# Mutating a nanobody against a CopG family regulator

The target is a CopG family transcriptional regulator from TACK group archaea: MEKKRGADRTGIRALLGPPEKEEKVEKGEVEKPEVREEPEVREVDLIGRAVDMALRMPRVTIHSPITSAFVRYMKAKDPGFDISGFLRDIVERGIMDRNPDIYRKVMEELRRRKVKEVEERLGIRG

The starting binder is a 116-residue nanobody: QVQLQESGGGLVQAGGSLRLSCVASGRSIDDLVMVWFRQAPGKERKFVAAIAGDYTNYAESVKGRFTISRDNAKNTVHLQMNSLKPEDTAVYYCHSAPITYDDEYWGKGTQVTVSS

Computed backbone of the complex, before any changes:
Amino acid sequence: MEKKRGADRTGIRALLGPPEKEEKVEKGEVEKPEVREEPEVREVDLIGRAVDMALRMPRVTIHSPITSAFVRYMKAKDPGFDISGFLRDIVERGIMDRNPDIYRKVMEELRRRKVKEVEERLGIRG
Amino acid sequence: QVQLQESGGGLVQAGGSLRLSCVASGRSIDDLVMVWFRQAPGKERKFVAAIAGDYTNYAESVKGRFTISRDNAKNTVHLQMNSLKPEDTAVYYCHSAPITYDDEYWGKGTQVTVSS
């Protein structure tokens, strides 16, 4: 049921005002994780899920006229210019500089998964 | 393109040791999963050990006897093989797979023969 007192009660809430007493808000919550889950344990799960999704959909798209114009100019001057390699290097270095711990953990997970892929191809399961 | 060159194979008596090396060129080994495989006569090629960054893994048959390691300055991966047994006799191949895209590269192999 509702409401800041005015908030939820349906569109009529604003007109009727909520019944009050939803003060059990506080007790309602299962205690916030007062035991702070170890951030790395929860973070590892999030990294694993993100890597799963990235391996299915590795392409990321941005809208950037400046970037587009720059790489089109470079390609026009040098047909051998590797647009994807150039952009990947810049972006991944920027990620590493700004978030080195997460960058390292993502790379470690990608490395581990590539090794598992090779083992599976050989039929070796531990 | 990545090119791989193995070395360090040879004939050794059971219980002995050998150290194989695989030099990679064209890409840093930090961007590769480097893998040793071996193929005994008449058998299928089998996984031996892999290294990628600080991550390593081993086939169960070699755990405790073989150690894979890397030398980034020489862009080289090593396989230290101790307590060798005649069943370790095989051609050992170095293989690389880039971490972030699908491709694979193979060396020509180096023969390891362990006599009784």

Residues are numbered sequentially along each chain, without an antibody numbering scheme. Nothing here is measured in an experiment: structures and binding effects alike are computational predictions.

The site lies on the target's C-terminal helix and tail, where hydrophobic Leu110, Val115, Leu122 and Ile124 mix with charged Arg111, Arg112, Lys114 and Glu119. The nanobody meets it with its binding loops, CDR1, CDR2 and CDR3, and with framework residues Phe37 and Phe47. Each mutant is made from the best design so far, the incumbent.

1. Following the mutation of isoleucine 99 to lysine in CDR3, the nanobody is predicted to bind far more weakly. Isoleucine rests against the target's Leu110 and Arg111, whereas the mutant cannot be placed reliably. Lysine probably sacrifices hydrophobic packing while bringing positive charge near the arginine.

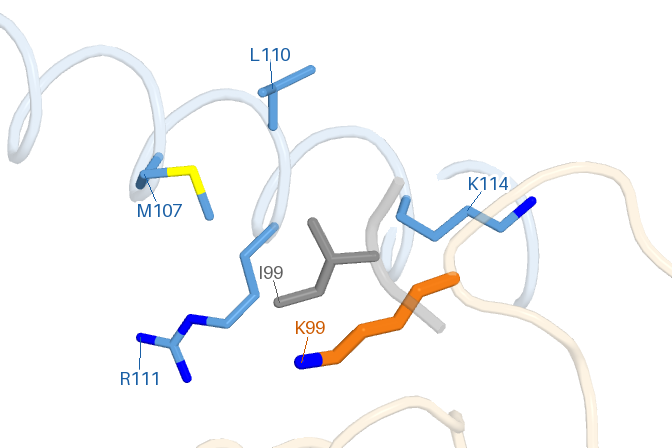
Isoleucine 99 to lysine, with the old side chain in gray, the new one in orange, and target Met107, Leu110, Arg111 and Lys114 in blue. Here and below, any dashes link polar atoms that lie close in one sampled model; the text follows the consensus of the predictions, so the two can differ.

2. Change isoleucine 99 to asparagine and the nanobody ends up a far weaker predicted binder. Again, no convincing complex emerges. Asparagine is neutral, so charge alone cannot explain both results, and the target patch around Leu110 seems to need a hydrophobic partner.

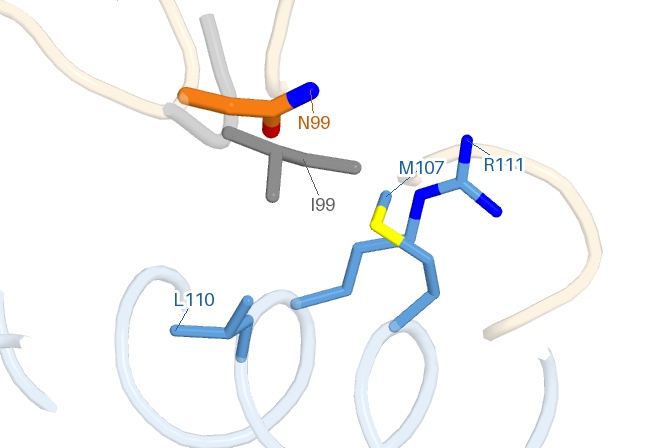
Isoleucine 99 to asparagine, beside target Met107, Leu110 and Arg111.

3. Relative to the incumbent, tyrosine 55 to arginine in CDR2 greatly weakens the predicted association. The ring lies against the target's Arg112 and Val115, but with arginine the binding position becomes uncertain. A positive side chain is probably a poor substitute beside this basic stretch. The starting design stays.

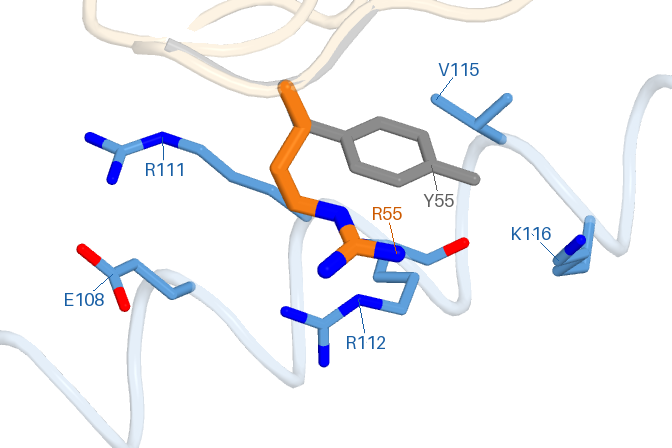
Tyrosine 55 to arginine, overlaid on the earlier design's pose, near target Arg111, Arg112, Val115 and Lys116.

4. Mutate aspartate 31 to lysine in CDR1, and predicted binding is enhanced. Aspartate has no consistent partner, while lysine forms a salt bridge with the target's Glu92 and leans on Met107. The binder's Arg27 and Thr100 also engage Glu92, and its Ile99 reaches Met107. A long, positive side chain appears well suited to this acidic spot. This mutant becomes the incumbent.

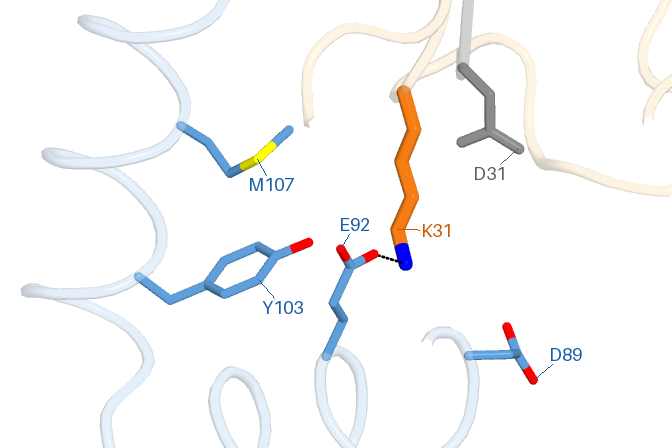
Aspartate 31 to lysine, with target Asp89, Glu92, Tyr103 and Met107.

5. After changing aspartate 30 to tyrosine in CDR1, binding is expected to be much weaker. The backbone hydrogen bond to the target's Arg111 survives, and the ring adds packing against Met107 and Arg111, but the binder's Thr100 loses touch with target Glu92. The contacts leave the size of the drop unexplained, though losing negative charge near Arg111 may contribute.

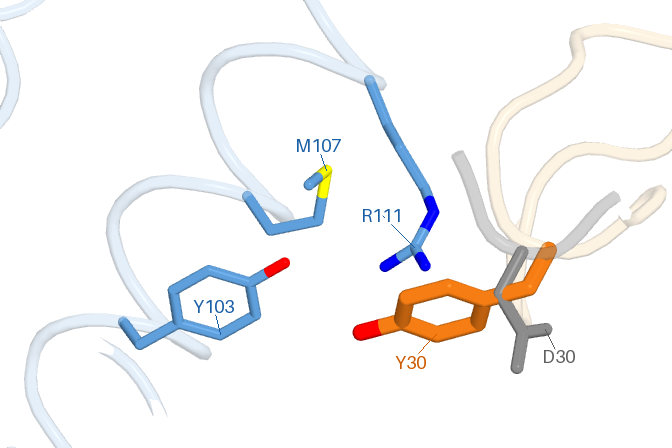
Aspartate 30 to tyrosine, with target Tyr103, Met107 and Arg111.

6. Switch alanine 97 to isoleucine in CDR3 and the result is a stronger predicted binder. Alanine only grazes the target's Lys114 and Val118, whereas isoleucine settles against Val118. The binder's Asn57 also gains a hydrogen bond to the backbone of target Arg125. These gains apparently outweigh the loss of polar bonds from binder Arg27 and Thr100 to Glu92, and of binder Val33's packing against Lys114. Ile97 joins Lys31 in the incumbent.

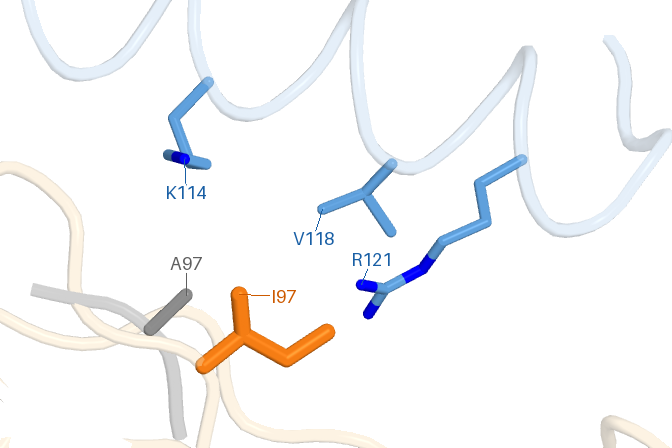
Alanine 97 to isoleucine, with target Lys114, Val118 and Arg121.

7. Compared with the incumbent, alanine 52 to tyrosine in CDR2 sharply weakens the modelled association. Alanine's methyl group sits against the target's Arg111, and the mutant finds no dependable docking arrangement. There is probably too little room for a ring.

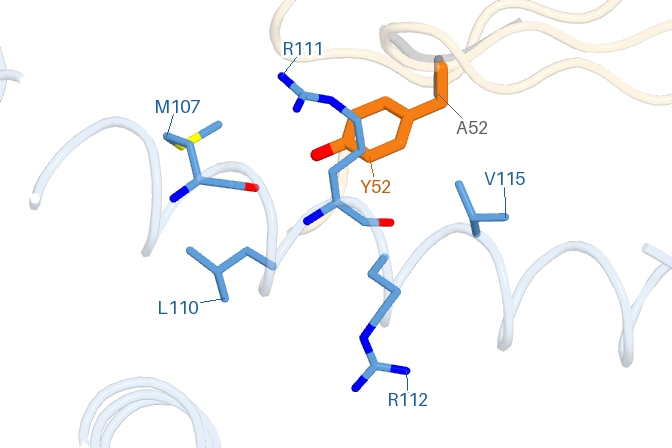
Alanine 52 to tyrosine, overlaid on the earlier design's pose, near target Arg111, Arg112 and Val115.

8. Mutate tyrosine 101 to phenylalanine in CDR3, and predicted binding is roughly preserved. Tyrosine touches the target's Arg88, while phenylalanine makes no lasting contact. Meanwhile, binder Lys31 and Val33 pick up packing against target Met107 and Lys114, respectively. Either these compensate or the Arg88 contact matters little. The incumbent keeps its tyrosine.

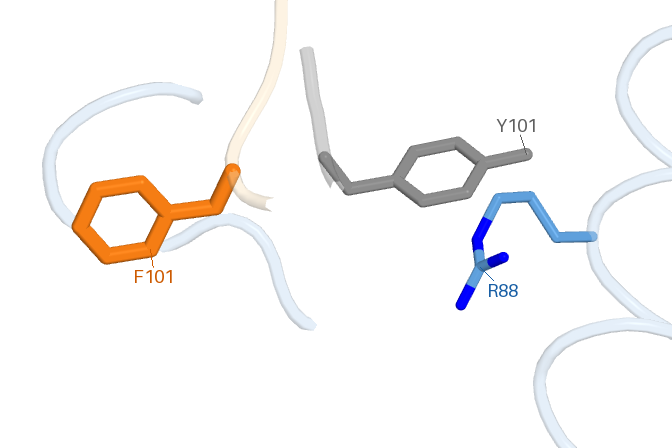
Tyrosine 101 to phenylalanine, with target Arg88.

9. Following the mutation of tyrosine 55 to valine, the nanobody is predicted to bind more weakly. In the incumbent, this tyrosine covers the target's Val115 and Glu119 and hydrogen bonds to the latter. Valine merely brushes Val115, and binder Asn57 trades its bond to target Arg125 for packing against Ile124. Together with the arginine result, this suggests that tyrosine's broad ring and polar tip suit the spot.

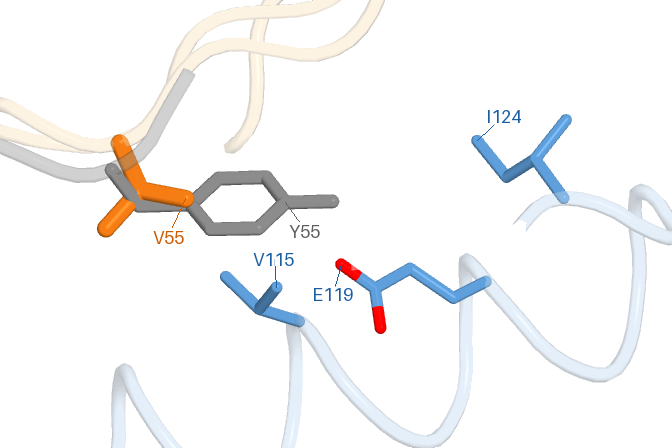
Tyrosine 55 to valine, with target Val115, Glu119 and Ile124.

10. Change asparagine 57 to aspartate in CDR2 and the nanobody comes out a weaker predicted binder. The hydrogen bond to the backbone of target Arg125 gives way to a salt bridge with that residue, but the new negative charge also sits near target Glu119. Repulsion and the lost hydrogen bond plausibly cost more than the bridge returns.

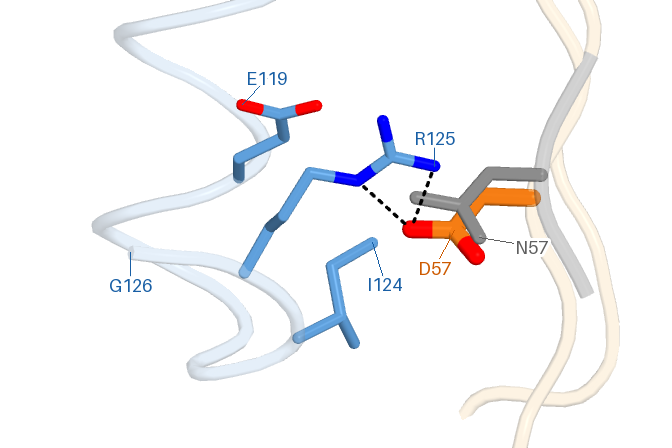
Asparagine 57 to aspartate, with target Glu119, Ile124, Arg125 and Gly126.

11. Relative to the incumbent, tyrosine 101 to serine leaves the computed association about the same. The nanobody shifts, exchanging contact with target Arg88 for a backbone hydrogen bond to Lys114. Binder Val33 and Asp102 also engage Lys114, and Lys31 meets target Met107, while Ile97 slips off target Val118. The ring appears dispensable, but serine is not carried forward.

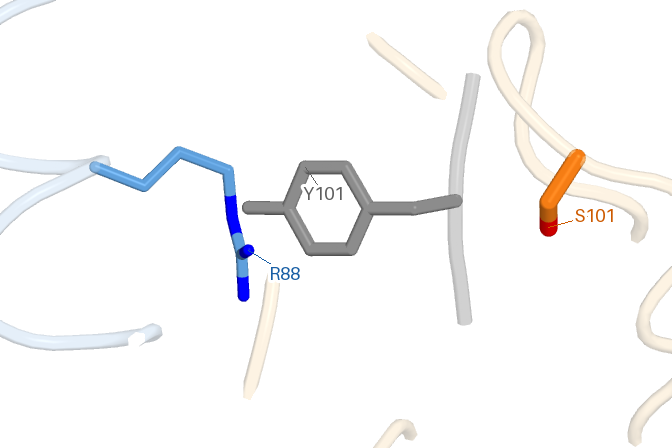
Tyrosine 101 to serine, with target Arg88.

12. Mutate glycine 53 to asparagine in CDR2, and modelled binding holds about steady. Glycine scarcely reaches the target's Arg111, whereas asparagine lies against it. The extra contact seems to add little, and glycine stays.

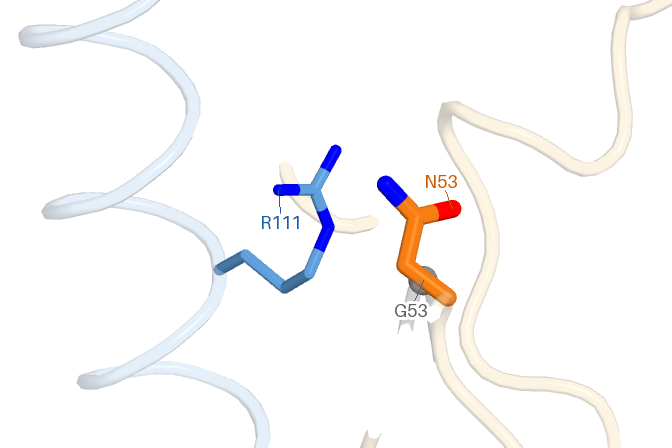
Glycine 53 to asparagine, with target Arg111.

13. After changing alanine 52 to glutamate, the nanobody is expected to bind far more weakly. Glutamate keeps the packing against target Arg111 and adds a salt bridge to it, so the contacts do not explain the loss. Since tyrosine also fares badly here, crowding is a reasonable guess, perhaps compounded by the cost of stripping water from a charge.

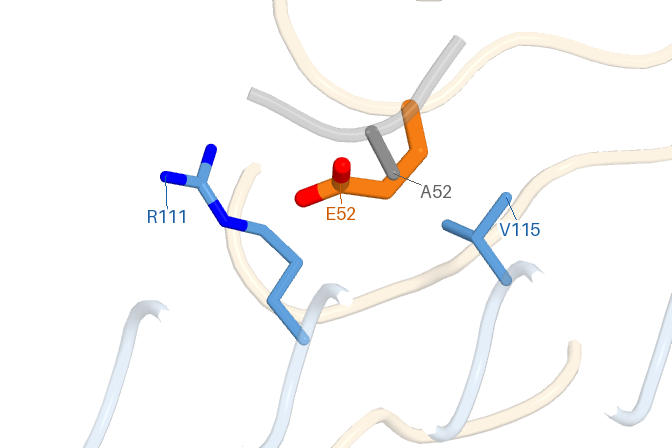
Alanine 52 to glutamate, with target Arg111 and Val115.

14. Switch valine 33 to isoleucine in CDR1 and the mutant is predicted to bind much like the incumbent. Valine now only skims the target's Lys114 and Val115, while isoleucine presses against both and reaches Val118. The added bulk apparently fits without a clear benefit, so valine remains.

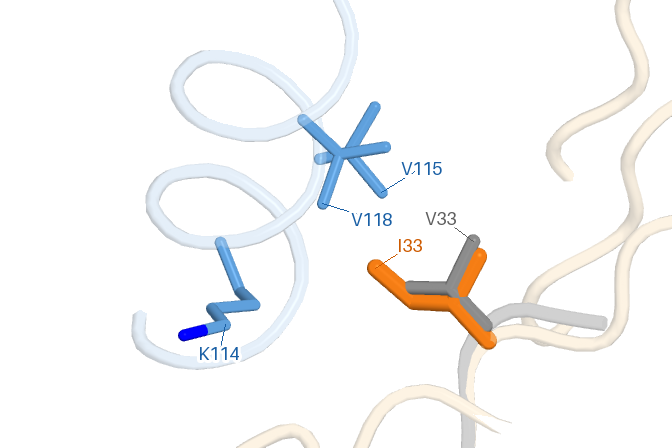
Valine 33 to isoleucine, with target Lys114, Val115 and Val118.

15. Against the incumbent, glutamate 104 to leucine in CDR3 greatly weakens the predicted association. Glutamate forms a salt bridge with the target's Arg121. Leucine cannot, and the mutant's placement becomes unreliable, suggesting that this charge pairing helps anchor the loop.

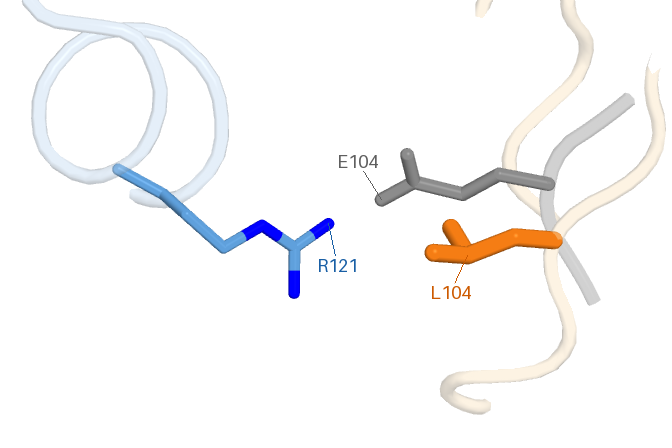
Glutamate 104 to leucine, with target Arg121.

16. Mutate threonine 100 to proline in CDR3, and computed binding is diminished. Proline turns a glancing touch on target Leu110 into packing, and binder Tyr101 and Asp102 gain polar contacts with target Lys114. However, binder Lys31 gives up its salt bridge with Glu92 for a hydrogen bond to target Tyr103. That exchange, or proline's constraint on the backbone, may be responsible.

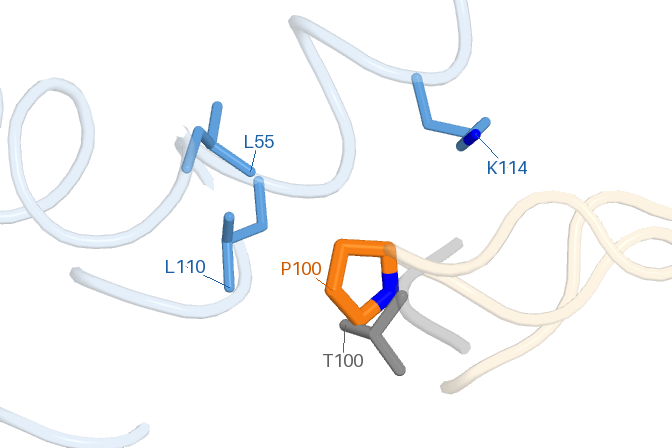
Threonine 100 to proline, with target Leu55, Leu110 and Lys114.

17. Following the mutation of glycine 53 to arginine, predicted binding is far weaker. The nanobody docks differently: glycine sits near target Arg111, but arginine hydrogen bonds to the backbone of target Ala14 and rests on Leu15. Since asparagine is tolerated, arginine's length or positive charge probably disfavors the original site.

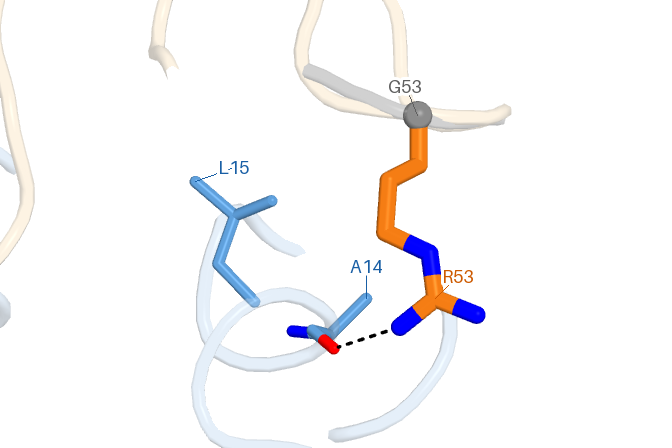
Glycine 53 to arginine, with the old binder overlaid on the new pose, near target Ala14 and Leu15.

The best design carries aspartate 31 to lysine and alanine 97 to isoleucine. It is predicted to bind far better than the start, although confidence in its modelled interface is only moderate.

Its sequence is: QVQLQESGGGLVQAGGSLRLSCVASGRSIDKLVMVWFRQAPGKERKFVAAIAGDYTNYAESVKGRFTISRDNAKNTVHLQMNSLKPEDTAVYYCHSIPITYDDEYWGKGTQVTVSS

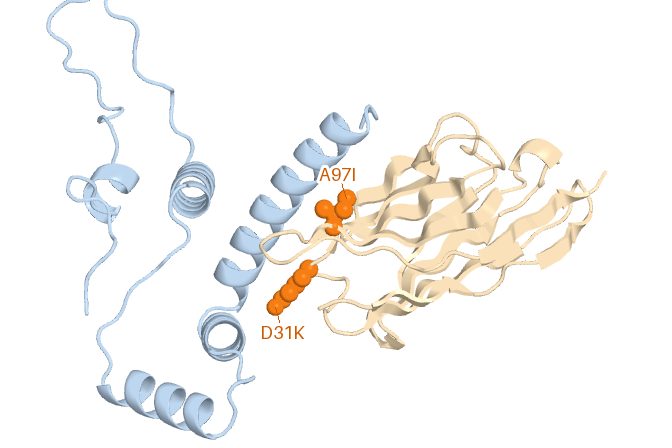
The final complex, with the target in pale blue, the binder in pale orange, and the binder's changed side chains, Lys31 and Ile97, as orange spheres.

So what does this target want? The predictions favor hydrophobic side chains along its helix: binder Ile99 against Met107 and Leu110, and binder Ile97 against Val118. Framework Phe37 and Phe47 cover the target's Leu122 region, though neither is tested here. Around this core, they favor a positive residue at binder position 31 for Glu92, a negative one at 104 for Arg121, tyrosine at 55 for Val115 and Glu119, and neutral asparagine at 57 for the Arg125 backbone.

They also favor keeping the binder's Asp30 and its small Ala52. Binder positions 33, 53 and 101 tolerate some change without clear gain. The choices to avoid are polar residues at 99, arginine at 53 or 55, valine at 55, an acid at 57, proline at 100 and leucine at 104. On this surface, an added contact, even a salt bridge, does not guarantee stronger predicted binding.